# Antibody Fv variants against Carbonyl reductase family member 4

The target is Carbonyl reductase family member 4 from Sauria, possibly a single domain: MSKVCAVFGGSRGIGQAVAQLLAQKGYCVAVIARNLDRAQATVDGLGAGHLALSCDITKEEAIQKTFKEIENKLGHISCLVNAAGINRIRPQGQEKQKTWNQD

Starting Fv, numbered sequentially along each chain: VH: QVQLQQSGSELVRPGASVKLSCKASGYTFTGSDVHWVKQRPGQGLEWIGTIDELTGNIYYDEKFKNKATLTVDTSSSTAFMQLSSLTSEDSAVYFCTRLIFIRGRRTRFLYWGQGTLVTVSA VL: QAVVTQESALTTSPGETVTLTCRSSTGAVKASHYANWVQEKPDHFFTGLIGDTSHRMPGVPARFSGSLIGHKAALTITGAQTEDESVYFCALTRNRRIVFGGGTKLTVL

Modelled complex:
Amino acid sequence: MSKVCAVFGGSRGIGQAVAQLLAQKGYCVAVIARNLDRAQATVDGLGAGHLALSCDITKEEAIQKTFKEIENKLGHISCLVNAAGINRIRPQGQEKQKTWNQD
Amino acid sequence: QVQLQQSGSELVRPGASVKLSCKASGYTFTGSDVHWVKQRPGQGLEWIGTIDELTGNIYYDEKFKNKATLTVDTSSSTAFMQLSSLTSEDSAVYFCTRLIFIRGRRTRFLYWGQGTLVTVSA
Amino acid sequence: QAVVTQESALTTSPGETVTLTCRSSTGAVKASHYANWVQEKPDHFFTGLIGDTSHRMPGVPARFSGSLIGHKAALTITGAQTEDESVYFCALTRNRRIVFGGGTKLTVL
């Protein structure tokens, strides 16, 4: 059975790259992002058997519901990647380059 | 042996409401997405909405967001759909379906209830 | 708003191979659309055939197979039988929503 990884912040940046690598290595990947459409776009590139979820990580109840959904649909979570966070490159400008948190 | 048992036929008047039920049995997998589907005579299938049995999150098609209300009772594995302000356009067969994940696998199957006929008669 | 399109009708003969297709207006059908194929038997009996693009549901005869072909989901019946005369719907799932095709009426003569 494929092991399950949950990737928070998996819709862009390093989280997306990690989700892609984990899927290539045979993991079943749950991709979690604030915006479901963006999470789904990542899953579209992973192949069969992966799951896209939306979650507002600022709310503990939402995080716990997300974990429960993953376990019920995919099984025990073997690894957790947290690539969600504040990517902030524009402290002085209107437009800006994004920075992501490293795990 | 997954079985989805829907409530019986309804004959109702315009303007009334009706509440349909769909009870699941025979499965050991939880967390299914319960979809509700409308089929008018001679017509195809219209998706009404989805309720996540585990989280309670609800997703409606825009056409049905003011027509249908989806709920679940997880203790009895029963999903409900209430249809309000009924008109003749609501006369149809209504199905519950469940997208059931086999835990620890990448496989998901769509199981169907037997349908409930709703007839709105003036 | 995705539109899922199927052939409205196909005719085949016993023993022949026939393929039904399912196309999305928004682009190629991918594995992440989790294509499902369902058979509608008389009196609104819906029986699942295929889930996750290619996985036969328990009890479904081996002559039914699912695949992705040419950016479409496909249901192939290898060696059609007279009891296969039915309406077949595909369903694509995305963002917790289902979009159904219009159904294909298969006639087996």

All structures and binding outcomes here are computed predictions, not measurements.

## The VH CDR-H3 and CDR-H2 loops

Problem: VH Arg108 grazes target His50 and Leu51. What is the predicted consequence of VH Arg108→Lys for target engagement?

Solution: Probably weaker engagement, so the starting design remains the incumbent, the best so far. The variant has no reliable pose. Lysine keeps the charge, which suggests that arginine's reach or hydrogen-bonding guanidinium group matters.

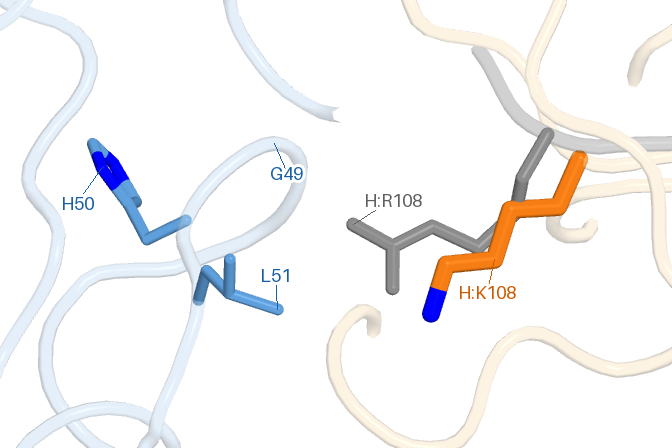
VH Arg108→Lys near target Gly49, His50 and Leu51, with the old side chain gray, the new one orange and target residues blue. Only one of the repeated predictions is pictured each time, with dashes for its possible hydrogen bonds; a bond that most other predictions lack is treated as absent in the text.

Problem: VH Gly104 shares a backbone hydrogen bond with target Leu74. Should the VH Gly104→Phe variant bind worse than the incumbent?

Solution: No, predicted binding is about the same, and the incumbent stays. Phenylalanine only brushes target Met1, while VL Ala31 gains contact with target Gly47. There seems to be room for a ring but little for it to grip.

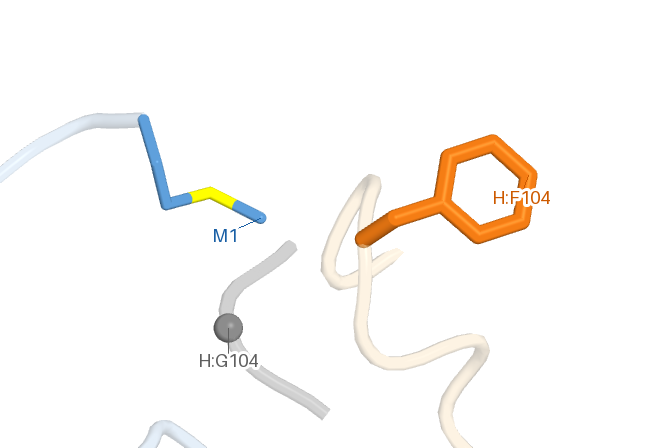
VH Gly104→Phe near target Met1, with the old binder overlaid on the new pose.

Problem: VH Leu54 rests against Lys68, Glu69 and Asn72 on a target helix. If we introduce VH Leu54→Asn, should we expect the binder to improve?

Solution: Yes, improvement is expected, and this variant becomes the incumbent. Asparagine still touches target Glu69 and now hydrogen-bonds to Asn72. VH Phe101 also reaches target Leu51, and VH Arg103 reaches target Asn72. A small amide probably suits this polar surface better than a hydrocarbon does.

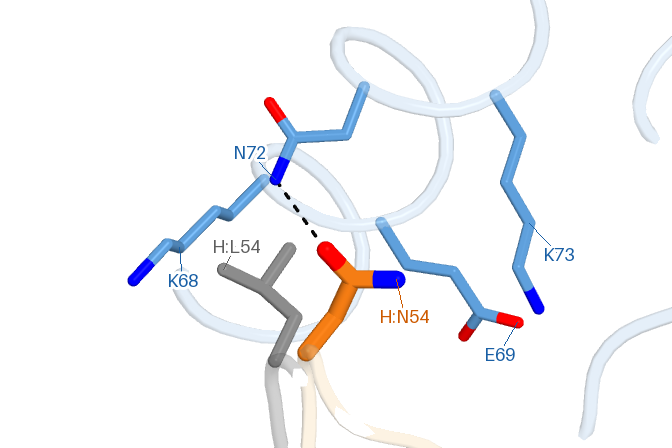
VH Leu54→Asn beside target Lys68, Glu69, Asn72 and Lys73.

## The VL CDR-L3 arginines

Problem: VL Arg94 lies against target Gln40 and forms a salt bridge with Asp44. How is VL Arg94→Pro predicted to affect engagement?

Solution: Probably much weaker engagement, so arginine stays. The pose shifts, proline meets target Ala48, and VH Asn54 loses its bond to target Asn72. The missing salt bridge is a likely cause, and proline may also distort the loop.

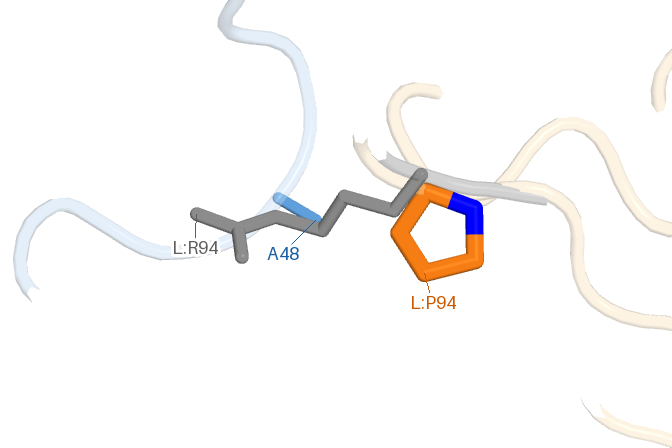
VL Arg94→Pro near target Ala48, with the old binder overlaid on the new pose.

Problem: VL Arg96 pairs with target Glu69 and hydrogen-bonds to the target's Ala52 backbone, but sits near its positive Lys73. Should VL Arg96→Glu bind worse than the incumbent?

Solution: Yes, far worse by prediction, and the variant is dropped. No dependable pose emerges. Glutamate might attract target Lys73, but it would also repel Glu69 and could not donate the hydrogen bond, which probably costs more.

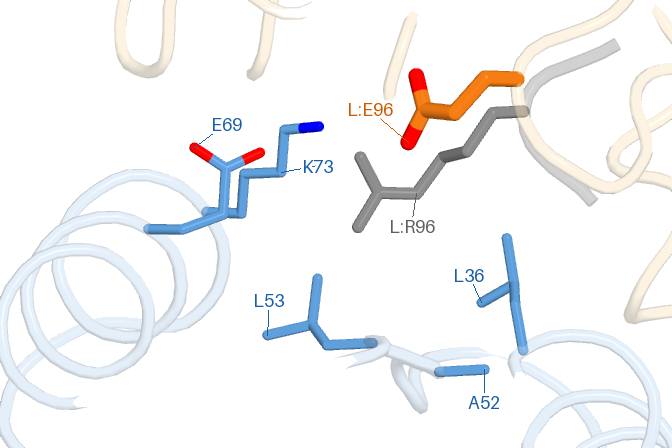
VL Arg96→Glu among target Leu36, Ala52, Leu53, Glu69 and Lys73.

## VH contacts around target His50 and Lys73

Problem: In the incumbent, VH Arg108 now hydrogen-bonds to the backbone of target His50. Should we expect VH Arg108→Phe to improve the binder?

Solution: No, expect a decline, so arginine is retained. The ring leans on target Gly49 without replacing the bond, and VH Phe101 trades target Leu51 for Leu74. As with lysine, the result suggests that the guanidinium group suits this stretch of backbone.

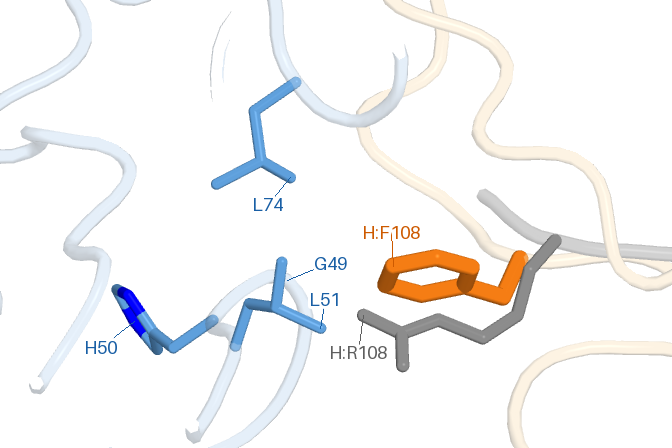
VH Arg108→Phe near target Gly49, His50, Leu51 and Leu74.

Problem: VH Asp52 forms a salt bridge with target Lys73, close to the target's negative Glu69. What does VH Asp52→Phe do to predicted engagement?

Solution: It probably weakens it greatly, and the incumbent stands. The variant cannot be placed with confidence. A bulky nonpolar ring plausibly crowds this cluster of charges while offering the lysine no countercharge.

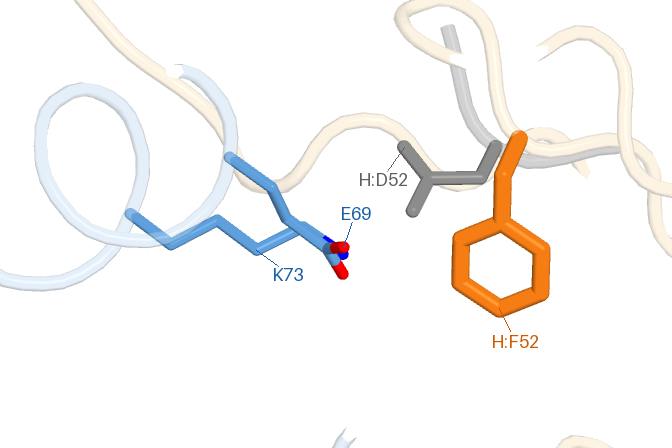
VH Asp52→Phe near target Glu69 and Lys73, with the variant overlaid on the earlier pose.

## VL CDR-L1 and the CDR-H3 tip

Problem: VL Tyr34 hydrogen-bonds to the backbone of target Gly49 and His50. Should the VL Tyr34→Arg variant bind worse than the incumbent?

Solution: Yes, predicted binding is far worse, and the variant is not kept. With no trustworthy pose, the reason is uncertain, but a long, flexible cation may fit this target loop less well than a ring.

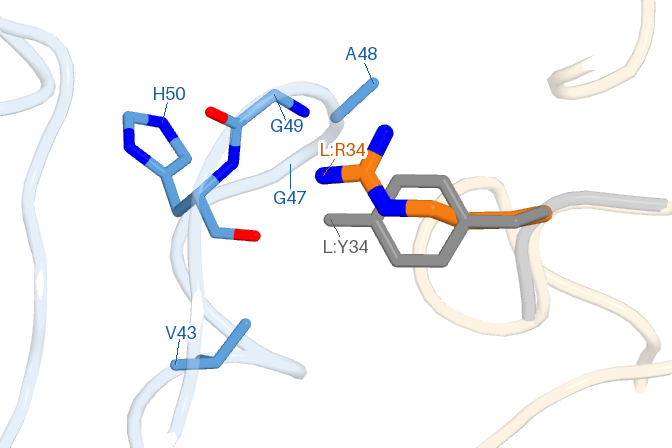
VL Tyr34→Arg near target Val43 and Gly47 through His50, with the variant overlaid on the earlier pose.

Problem: VH Gly104 now just grazes target Met1, while VL Tyr34 holds the target backbone at Gly49 and His50. If we introduce VH Gly104→Arg and VL Tyr34→His together, should the binder improve?

Solution: Yes, improvement is expected, and both replacements carry forward. VH Arg104 only skims target Met1, and VL His34 has no consistent contact. Elsewhere, VH Arg103 gains target Gly75 and VH Arg106 gains target Met1 and Leu74, although VH Asp33 and Asp52 lose their salt bridges to target Lys73. A better seated CDR-H3 may explain the gain, but neither replacement can be credited alone.

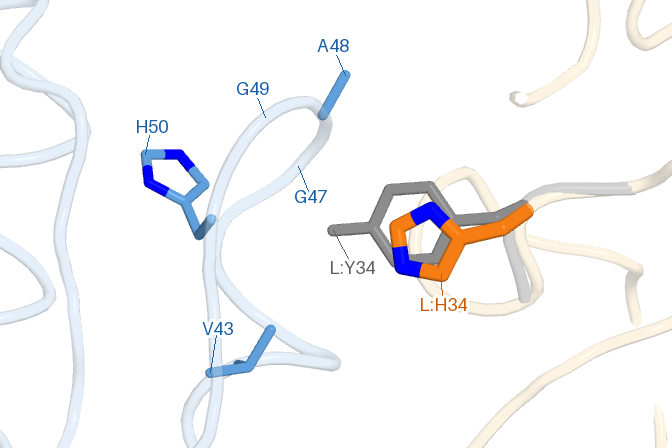
VL Tyr34→His near target Val43 and Gly47 through His50.

Problem: VL Lys30 makes only glancing contact with target Asp44. What is the predicted consequence of VL Lys30→Gln?

Solution: Probably much weaker engagement, so lysine stays. Glutamine touches the same aspartate just as lightly, while VL Asn95 loses its backbone bond to target Gln40. The local contacts do not explain so large a drop, though lost attraction to the aspartate may contribute.

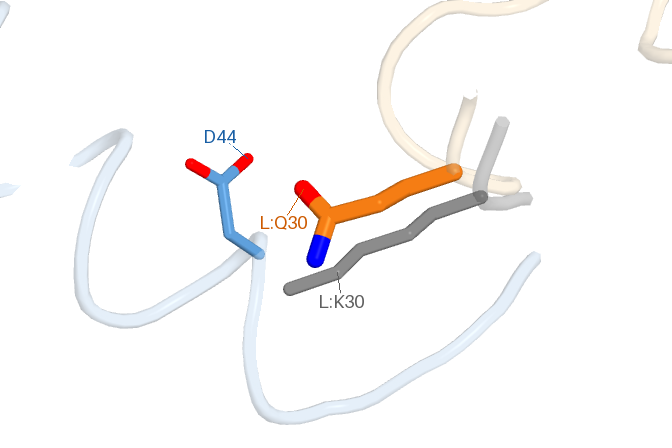
VL Lys30→Gln near target Asp44.

Problem: VH Phe101 sits against target Leu51 and Lys73. Should the VH Phe101→Tyr variant bind worse than the incumbent?

Solution: No, it is predicted to bind better and becomes the incumbent. Tyrosine keeps both contacts, and the salt bridges from VH Asp33 and Asp52 to target Lys73 return, though the new CDR-H3 packing against target Leu74 and Gly75 lapses. The hydroxyl may suit these charged surroundings, but no hydrogen bond from it to the target appears.

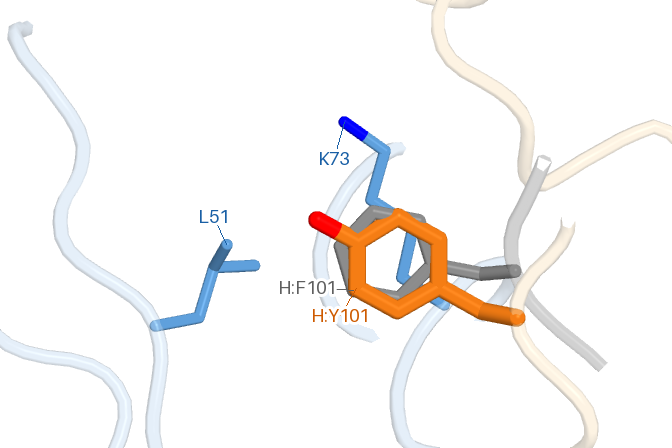
VH Phe101→Tyr against target Leu51 and Lys73.

## Contacts with the target helices

Problem: VH Asn54 touches target Glu69 and bonds to Asn72, while VL Arg94 touches target Gln40 and pairs with Asp44. Should we expect VH Asn54→Val with VL Arg94→Tyr to improve the binder?

Solution: No, expect a steep decline, and neither replacement is kept. In a shifted pose, valine still meets target Glu69, but tyrosine finds no lasting partner. Losing both a hydrogen bond and a salt bridge is a plausible cause, though their shares cannot be separated.

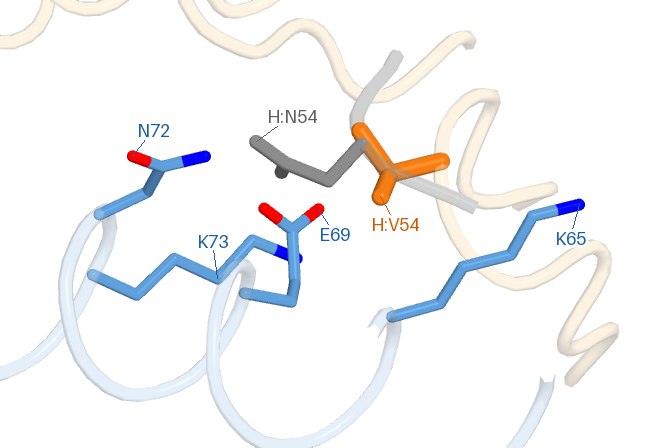
VH Asn54→Val beside target Lys65, Glu69, Asn72 and Lys73.

Problem: Given that VL Arg94 spans target Gln40 and Asp44, how is VL Arg94→Met alone predicted to affect engagement?

Solution: Probably much weaker engagement, leaving the incumbent in place. No convincing pose forms. Methionine is long and flexible but neutral, like the proline and tyrosine in lacking charge, so the salt bridge is the likeliest missing piece.

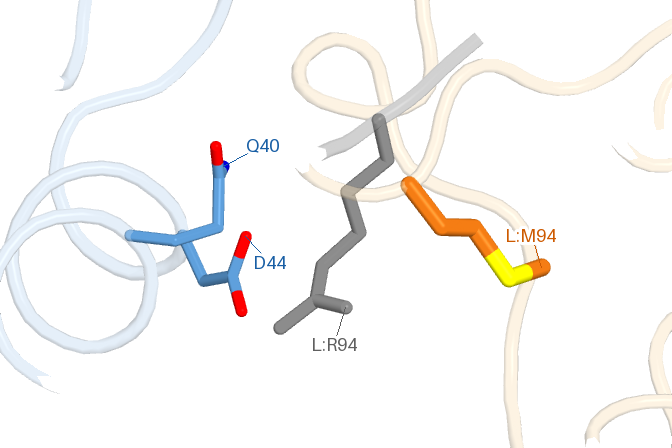
VL Arg94→Met near target Gln40 and Asp44, with the variant overlaid on the earlier pose.

## The CDR-H3 base and CDR-H2

Problem: VH Phe109 has no regular contact with the target. Should the VH Phe109→Glu variant bind worse than the incumbent?

Solution: Yes, modelled binding is far worse, so phenylalanine stays. Glutamate makes no steady contact either, yet VH Asn54 loses its packing against target Glu69 and VH Tyr59 leaves target Leu36. The effect looks indirect: the ring may support CDR-H3 or the pairing of VH with VL.

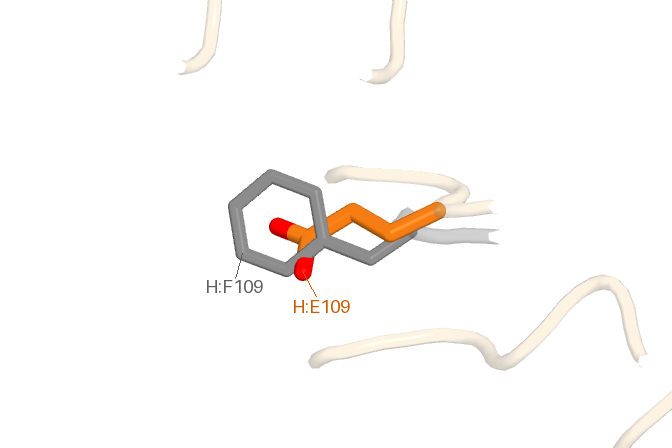
VH Phe109→Glu, with no target residue near enough to draw.

Problem: VH Asn54 contacts target Glu69 and hydrogen-bonds to Asn72. If VH Asn54→Leu restores the starting residue, should we expect an improvement?

Solution: No, expect a large decline, and asparagine remains. Leucine again rests on target Lys68, Glu69 and Asn72 without a hydrogen bond, while VH Thr55 loses target Lys65 and VH Tyr101 loses target Leu51. This supports the inference that the amide helps seat the binder on this helix.

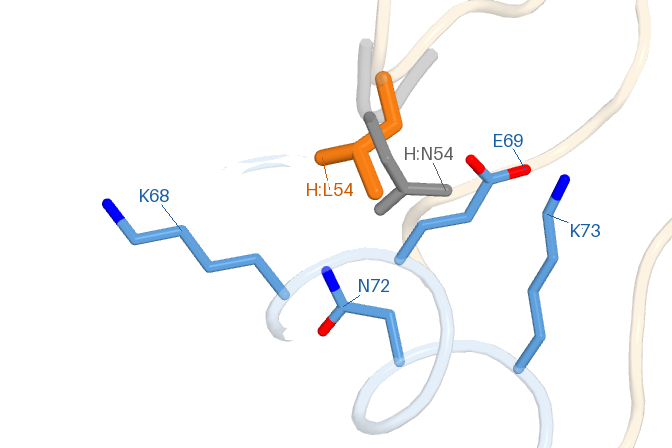
VH Asn54→Leu beside target Lys68, Glu69, Asn72 and Lys73.

Problem: VH Glu53 does not consistently touch the target. What is the predicted consequence of VH Glu53→Ser?

Solution: Probably much weaker engagement, and the variant is set aside. Its pose is uncertain, and the contacts offer no explanation. Glutamate might shape CDR-H2 or act through its charge at a distance.

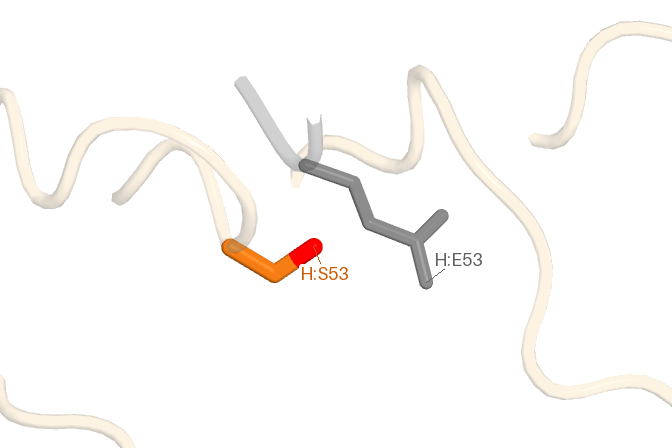
VH Glu53→Ser, with no target residue near enough to draw.

## The VL CDR-L3 tip

Problem: VL Asn95 lies against target Leu36 and Gln40, hydrogen-bonding to Asp37 and, through its own backbone, to Gln40. Should VL Asn95→Ser bind worse than the incumbent?

Solution: Yes, it is predicted to bind worse, so asparagine stays. Serine keeps both bonds and touches target Leu36, but no longer packs against Gln40. Farther away, VH Asn54 loses its bond to target Asn72, and VH Thr55 leaves target Lys65 and Glu69. Asparagine's extra bulk may help position the whole Fv.

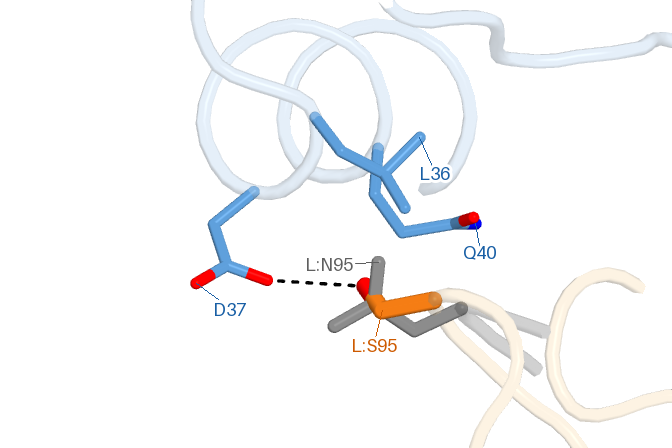
VL Asn95→Ser beside target Leu36, Asp37 and Gln40.

## The whole interface

The best design carries VH Leu54→Asn, VH Phe101→Tyr, VH Gly104→Arg and VL Tyr34→His. It is predicted to bind far better than the start, with a confidently modelled interface.

Final Fv: VH: QVQLQQSGSELVRPGASVKLSCKASGYTFTGSDVHWVKQRPGQGLEWIGTIDENTGNIYYDEKFKNKATLTVDTSSSTAFMQLSSLTSEDSAVYFCTRLIYIRRRRTRFLYWGQGTLVTVSA VL: QAVVTQESALTTSPGETVTLTCRSSTGAVKASHHANWVQEKPDHFFTGLIGDTSHRMPGVPARFSGSLIGHKAALTITGAQTEDESVYFCALTRNRRIVFGGGTKLTVL

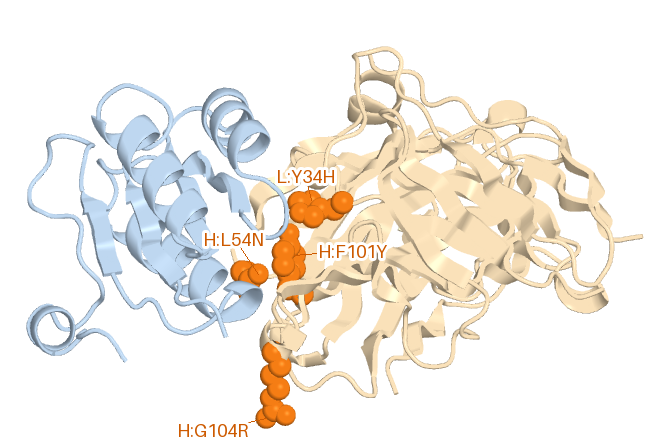
The final complex, with the target pale blue, the binder pale orange and side chains that differ from the start as orange spheres.

Along the target helix bearing Glu69, Asn72 and Lys73, the predictions favor polar and charged partners: an amide at VH 54, aspartates at VH 33 and 52, and arginine at VL 96. At VH 101, they prefer tyrosine to phenylalanine against target Leu51 and Lys73. On the helix bearing target Asp37, Gln40 and Asp44, they favor VL Arg94 for its salt bridge and VL Asn95 for both packing and hydrogen bonds.

The target backbone at Gly49 and His50 appears to want well-placed hydrogen-bonding groups, supplied in the final model by VL His34 and VH Arg108. VH 104 tolerates large side chains, though arginine's benefit there is not separable from that of VL His34.

The predictions argue against removing or reversing the CDR-L3 positive charges, putting hydrophobic side chains at VH 52 or 54, and placing arginine at VL 34. They also favor keeping VL Lys30, VH Glu53 and VH Phe109, whose replacements cost a great deal of predicted binding despite little or no direct contact with the target.